Client: The target is the Trp operon repressor from Oceanospirillales: MLGLIQSQSDKKSLHRVMDVLLTPEEQEAVASRLAIMRALLNGEASQREIASRFGGSIAKVTRCSNYLKRSDEQNKQVLEANI

The starting minibinder is: SRTSLWDDFLDFAANLIDPYVEKFRQALDNGGGDSEETRRLFEEFVKDAQDAGLFLSDPDDGDSSSATAIAAALLLFAAAKFRELLKEARKKRQ

Structure prediction before any mutation:
């Protein structure tokens, strides 16, 4: 119970800071990037399907894929940590 | 929707810092947590965020400054968390 309450307080604080520093479009872009990278690591959808699903361009998805090919396994686990 | 993906990002970012907050809390409990240890933990957090690709920019995102804004936001959040832990530690020592 206390851990859940603290976790929600941390998210509210982070959201507040992000609202000051990022436009809604910038927030959407970074959230989309995380989703694209996780979908690429999952491996079940094509890059075209991922672009359609998350609203990114094929070129953006391809650049994310190329970044992940250069990443070591520890970095991939960080992206997957929150399931 | 933006709300769903954004909530996932906030969970990711908050959880990215959790191990470093826990390491810092443990250091404070053992009478440590000096400025050098704080700086080292902060540098490790920044490196992990960078390695996860959070500071990358993409031309199709439209705003070439977004990576800098994301980095600044994460750094401000991390600094605030460490500052609060230091305040709590000082109250316990009183």
């Amino acid at each position: 119970m206390l851990g859940l309450i603290q976790s929600q307080s941390d998210k509210k604080s982070l959201h507040r800071v992000m609202d000051v520093l990022l436009t809604p479009e910038e927030q959407e872009a970074v959230a989309s990037r995380l989703a694209i990278m996780r979908a690429l690591l999952n491996g079940e959808a094509s890059q075209r399907e991922i672009a359609s699903r998350f609203g990114g361009s094929i070129a953006k998805v391809t650049r994310c894929s190329n970044y992940l090919k250069r990443s070591d396994e520890q970095n991939k686990q960080v992206l997957e940590a929150n399931i | 929707s933006r709300t769903s993906l954004w909530d996932d990002f906030l969970d990711f970012a908050a959880n990215l810092i959790d191990p470093y907050v826990e390491k810092f809390r443990q250091a404070l409990d053992n009478g440590g947590g000096d400025s050098e240890e704080t700086r080292r933990l902060f540098e490790e957090f920044v490196k992990d965020a960078q390695d996860a690709g959070l500071f990358l920019s993409d031309p199709d995102d439209g705003d070439s400054s977004s990576a800098t804004a994301i980095a600044a936001a994460l750094l401000l959040f991390a600094a605030a968390k460490f500052r609060e832990l230091l305040k709590e530690a000082r109250k316990k020592r009183q």

Consultant: All structures and binding effects here are computed, not measured.

Client: Does N15M+L16M sacrifice binding strength?

Consultant: Yes, predicted strength drops. Binder N15 hydrogen-bonds to target N82, which methionine's side chain is ill suited to do, while L16 only grazes target V78. The mutant cannot be placed reliably, so its new contacts are unknown.

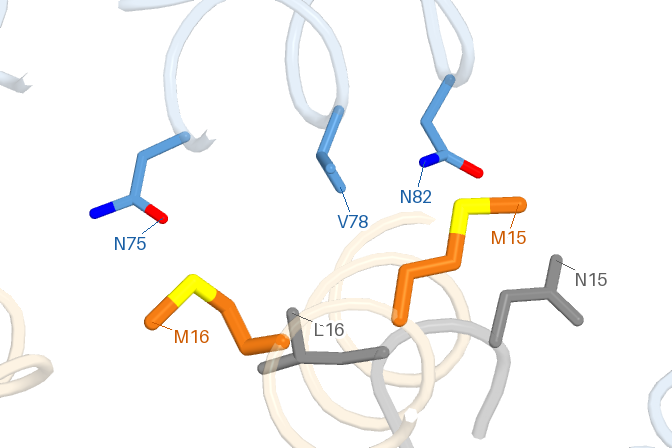
N15M+L16M near target V78 and N82, with old side chains gray, new ones orange and target residues blue. These views use one predicted model apiece and draw its polar contacts as dashes; some don't hold up in repeat predictions, and the text doesn't count them.

Client: Does N15L+L74M weaken or strengthen the association?

Consultant: It weakens it greatly in the prediction, leaving no dependable pose. Leucine cannot supply N15's hydrogen bond, and methionine makes L74's contact with target M18 more flexible. Either could contribute.

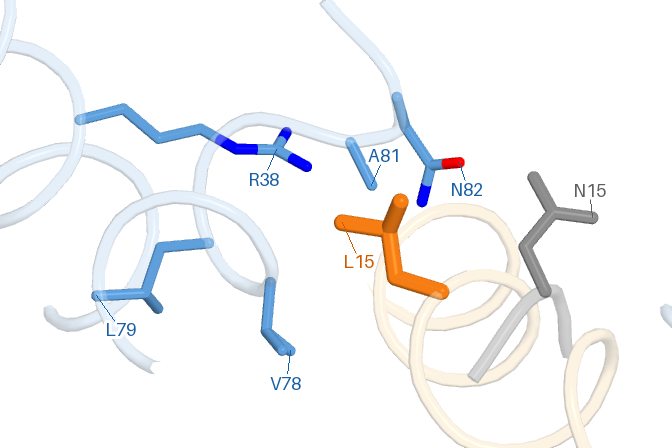
N15L, laid onto the earlier pose, near target V78, L79 and N82.

Client: Which direction does binding move with D8F+F12A?

Consultant: Sharply downward, as modelled, with placement uncertain. Binder D8 is peripheral, but F12 lies against target L34, R38, V78 and L79. Alanine probably leaves that largely greasy patch uncovered.

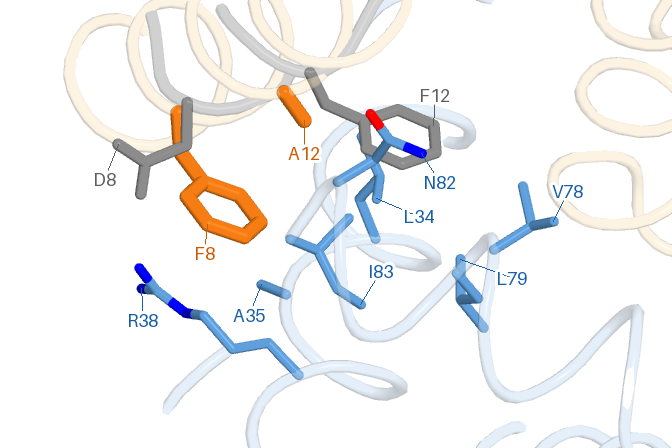
D8F+F12A near target L34, R38 and L79.

Client: Predict the outcome of W6T+D8V on complex formation.

Consultant: It is predicted to be disfavoured, with no settled arrangement. Binder W6 hydrogen-bonds to target H15 and rests on M18 and Q27, a span threonine is probably too short to cover. Valine also removes a negative charge near target R38.

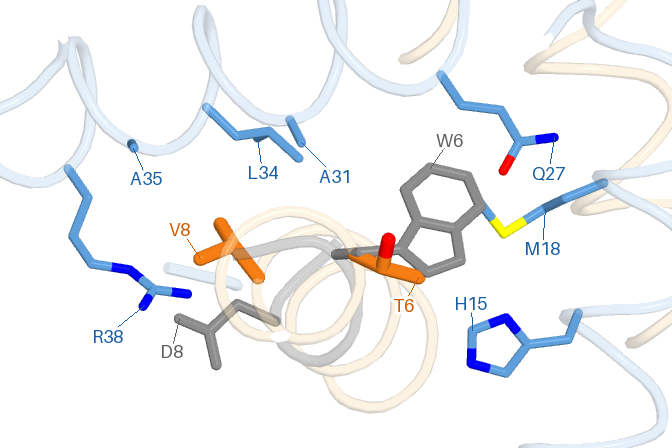
W6T+D8V near target H15, M18 and R38.

Client: Would L10A+D58Y be a stronger or weaker candidate?

Consultant: Much weaker, the prediction suggests, and its pose is unresolved. Alanine shortens binder L10, which nestles against target K11, L14 and H15. Tyrosine cannot keep the salt bridge from loop residue D58 to target R63.

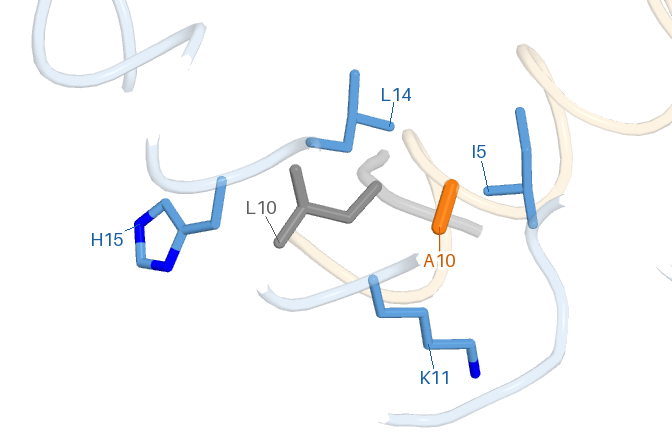
L10A near target K11, L14 and H15.

Client: Does A52I+A73V cost binding strength?

Consultant: Yes, a loss is predicted. Binder A52 touches target L79, and A73 touches target M18 and L21. Branched side chains may crowd these spots, though there is no trustworthy pose to confirm it.

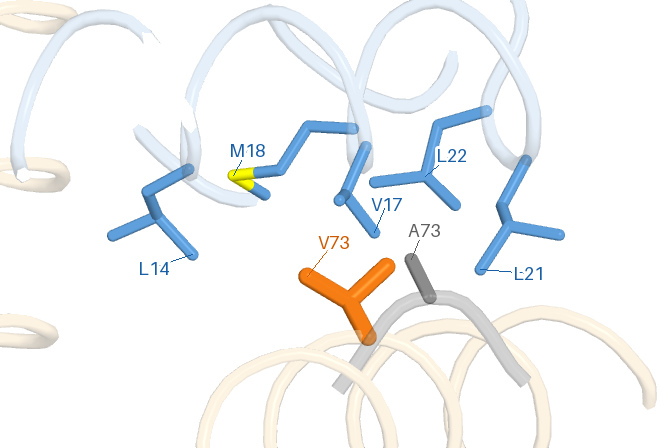
A73V near target M18 and L21.

Client: Does F12Q+A69F loosen or tighten the association?

Consultant: It is expected to loosen it greatly, and the fit is undetermined. Glutamine puts a polar group where F12 covers target leucines, while phenylalanine adds bulk where A69 just brushes target L21 and L22.

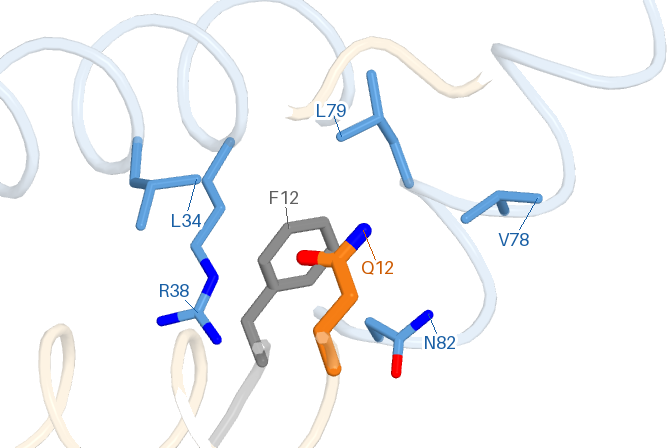
F12Q near target L34, R38 and L79.

Client: Which way does binding go with F12G+L56V?

Consultant: Far downward in the model, without a clear pose. Glycine removes the ring and tends to destabilise the binder's first helix. Valine shortens L56, which leans on target Y67 and makes a backbone hydrogen bond to target R33.

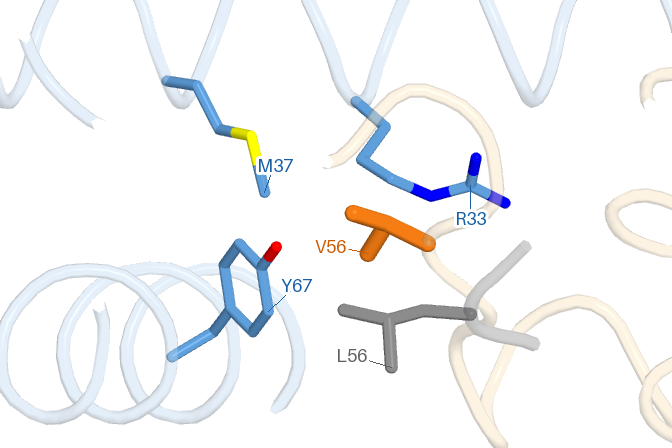
L56V near target R33, M37 and Y67.

Client: What does F12V+D60G do to complex formation?

Consultant: It is predicted to be strongly disfavoured, with no reliable placement. Valine is greasy but lacks the ring's reach. Glycine removes the side chain through which binder D60 pairs with target R63.

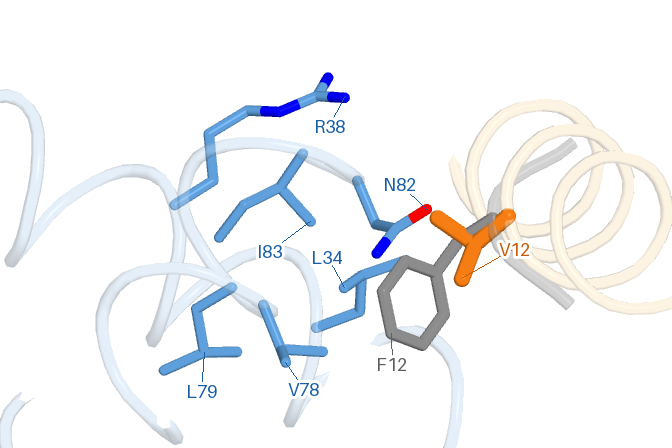
F12V near target L34, R38 and L79.

Client: Is D58E+L74Q a stronger or weaker candidate?

Consultant: Weaker, by prediction. Glutamate keeps the charge facing target R63 but extends it, while glutamine makes the contact with target M18 polar. That mismatch is plausible, but the pose is too uncertain to assign blame.

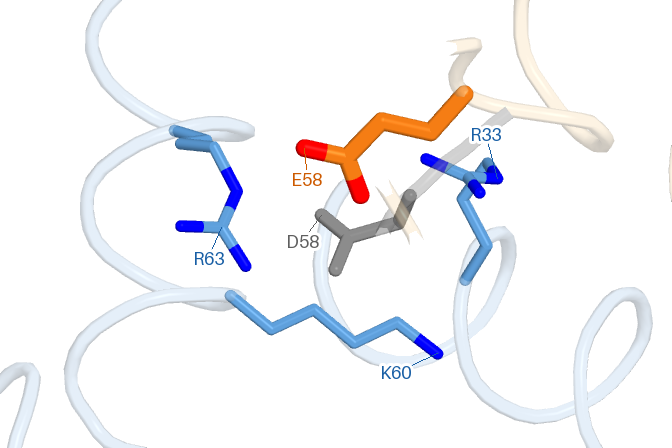
D58E, laid onto the earlier pose, near target R33, K60 and R63.

Client: Does A13E+D63P give up binding strength?

Consultant: Yes, a great deal in the prediction, and no firm pose emerges. Binder A13 and D63 only skim target L14 and E26 respectively, so contacts explain little. A charge beside leucine or a stiffened loop might be responsible.

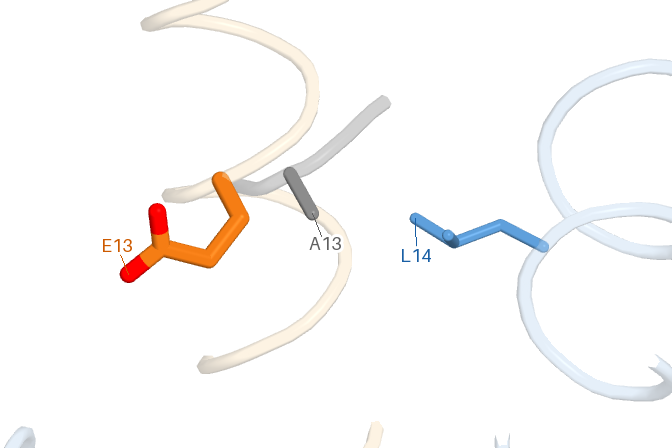
A13E near target L14.

Client: Does L10A+I70R weaken or strengthen the association?

Consultant: It weakens it severely, as computed, leaving placement in doubt. Besides trimming L10, it puts a charge where binder I70 meets target L22 and V30, which offer no compensating partner.

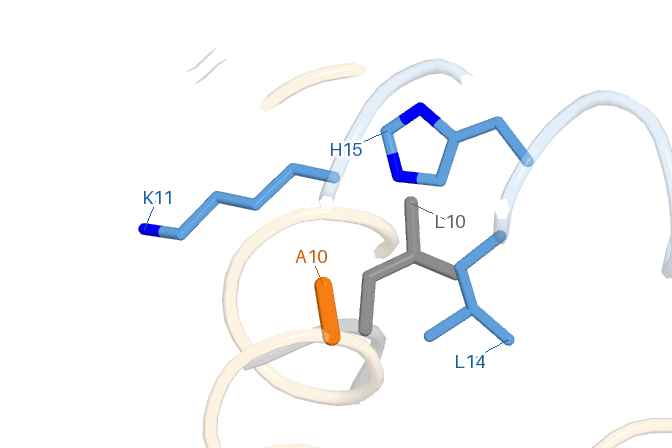
L10A beside target K11, L14 and H15.

Client: Where does binding move with L5I+L56P?

Consultant: Predicted binding falls steeply, and the pose is unclear. Isoleucine reshapes the side chain touching target F54. Proline may distort the binder's second helix where it meets target R33 and Y67.

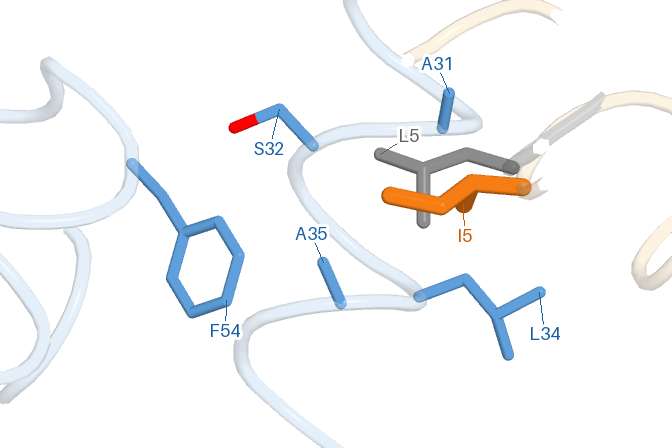
L5I near target L34, A35 and F54.

Client: Predict how L10V+S57M affects complex formation.

Consultant: It is predicted to be heavily disfavoured, with no credible pose. Valine may fall short of target L14 and H15, and methionine adds bulk where binder S57 just reaches target R33. The starting design is still the running best.

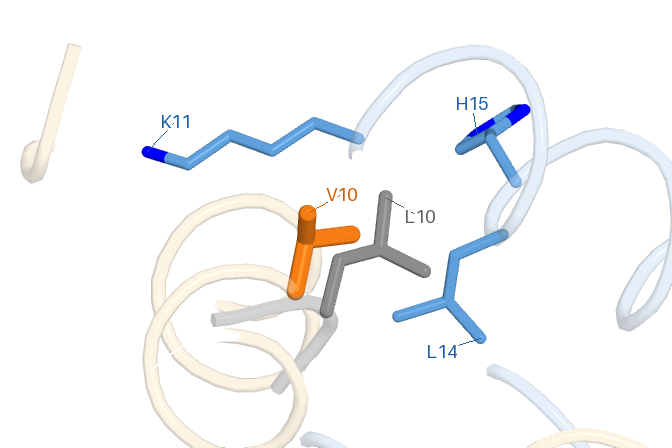
L10V near target K11, L14 and H15.

Client: Would S57G+S66T make a stronger or weaker candidate?

Consultant: Stronger, the prediction says. Binder G57 gains a backbone hydrogen bond to target R33, perhaps because glycine frees the backbone to turn. T66 hydrogen-bonds to target E26, where serine merely rested. Either may help, and both carry forward in the running best.

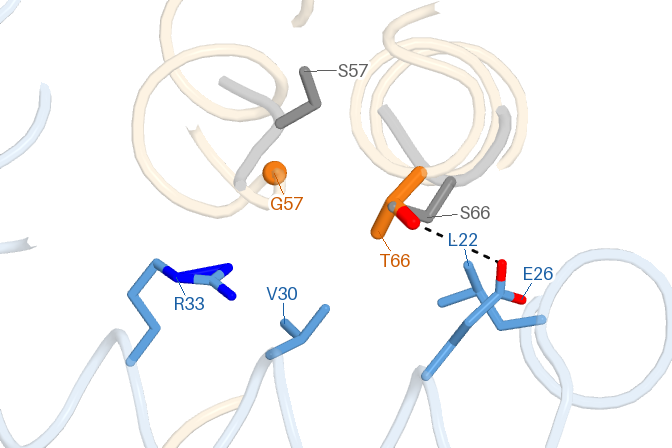
S57G+S66T near target E26 and R33, with the old binder laid onto the new pose.

Client: Does L10I+D51V sacrifice binding strength?

Consultant: No, predicted strength improves. Binder I10 keeps leucine's size and its contacts with target K11, L14 and H15. V51 sits against target N75 and V78, whereas aspartate in the running best hardly reaches N75, so a greasy side chain seems to suit this spot. Binder F12, L16 and F55 also gain contacts, while D11 loses its packing against target K11. Both replacements are kept, with the credit undivided.

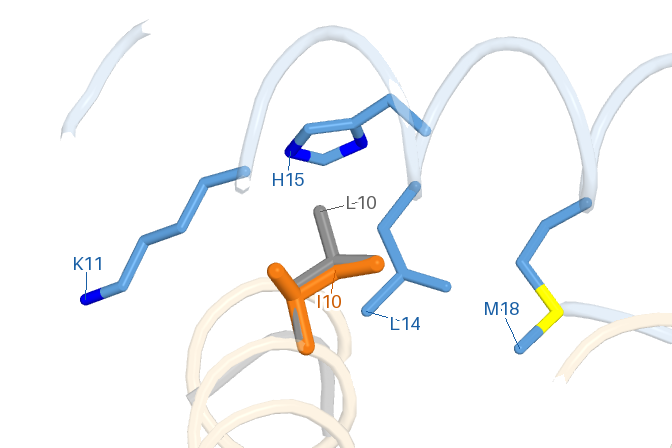
L10I near target K11, L14 and H15.

Client: Does A14H+F55A weaken or strengthen the association?

Consultant: It strengthens it in the model. Binder H14 lies against target D10, K11 and L14, where alanine has little reach. A55 gives up phenylalanine's contacts with target L68, S71, N75 and K76, but keeps Y67 and L79 and gains a backbone hydrogen bond to R33. Binder D8 also forms a salt bridge with target R38, while I10, F12 and L16 each lose a contact. Removing the ring may let the binder reseat, though histidine could account for the gain. This mutant becomes the running best.

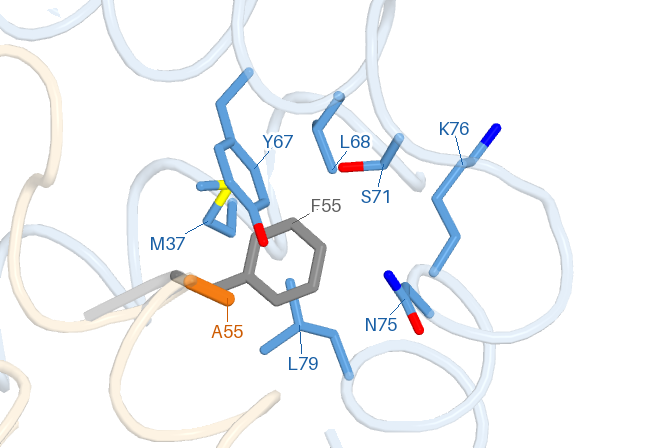
F55A near target Y67, N75 and L79.

Client: Which direction does binding move with F12V+K47R?

Consultant: Downward, as predicted. Binder V12 keeps target L34 and I83 but loses L79 and N82, and N15 loses its hydrogen bond to target N82. Neither lysine nor arginine at binder position 47 makes a lasting target contact, so the missing ring is the likelier cause.

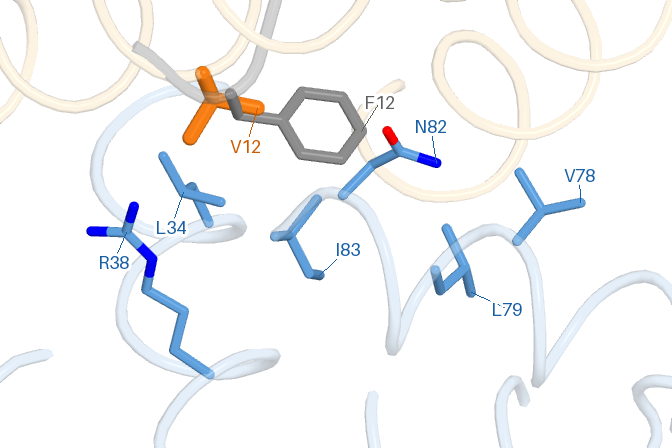
F12V near target L34, L79 and I83.

Client: Predict the effect of N15D+A55P on complex formation.

Consultant: It is predicted to be strongly disfavoured. Binder D15 loses hold of target N82, plausibly because aspartate cannot donate asparagine's hydrogen bond to the backbone. P55 still touches target Y67 and L79 but loses the bond to R33. The salt bridge from binder D8 to target R38 also disappears.

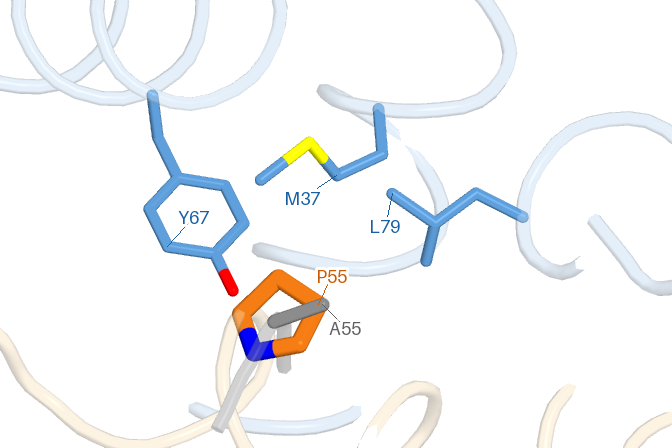
A55P near target M37, Y67 and L79.

Client: Which design is best overall?

Consultant: The one carrying L10I+A14H+D51V+F55A+S57G+S66T, predicted to bind far better than the start, with a confidently modelled interface. Its sequence is: SRTSLWDDFIDFAHNLIDPYVEKFRQALDNGGGDSEETRRLFEEFVKDAQVAGLALGDPDDGDSSTATAIAAALLLFAAAKFRELLKEARKKRQ

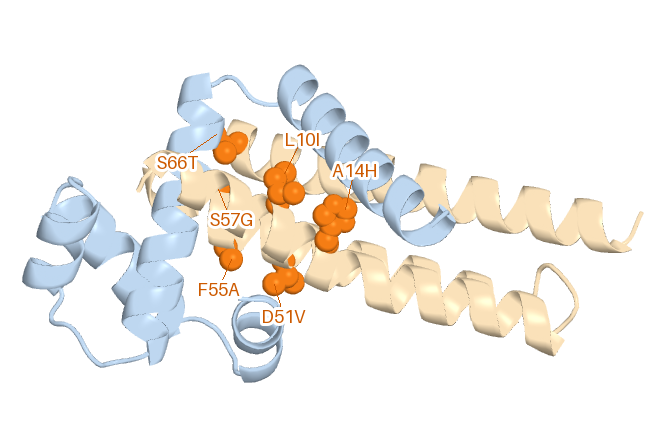
The final complex, with target pale blue, binder pale orange and changed side chains as orange spheres.

Client: What does this target want from a binder?

Consultant: The predictions favour a greasy core on the binder's first helix: large aromatics at 6 and 9 against target M18, a leucine-sized side chain at 10 against target L14 and H15, and phenylalanine at 12 against target L34 and L79. Binder V51, L56, I70 and a small A73 extend that surface.

Around it, they favour polar partners: binder N15 for the backbone of target N82, T66 for target E26, and aspartates at 8, 58 and 60 for the target's arginines. Histidine at 14 and small residues at 55 and 57 belong to improved mutants.

They argue against shrinking 6, 10 or 12, replacing N15 with a greasy or acidic residue, putting polar groups at 70 or 74, and introducing proline at 55 or 56. Because every mutant pairs two replacements, each single-position preference remains an inference.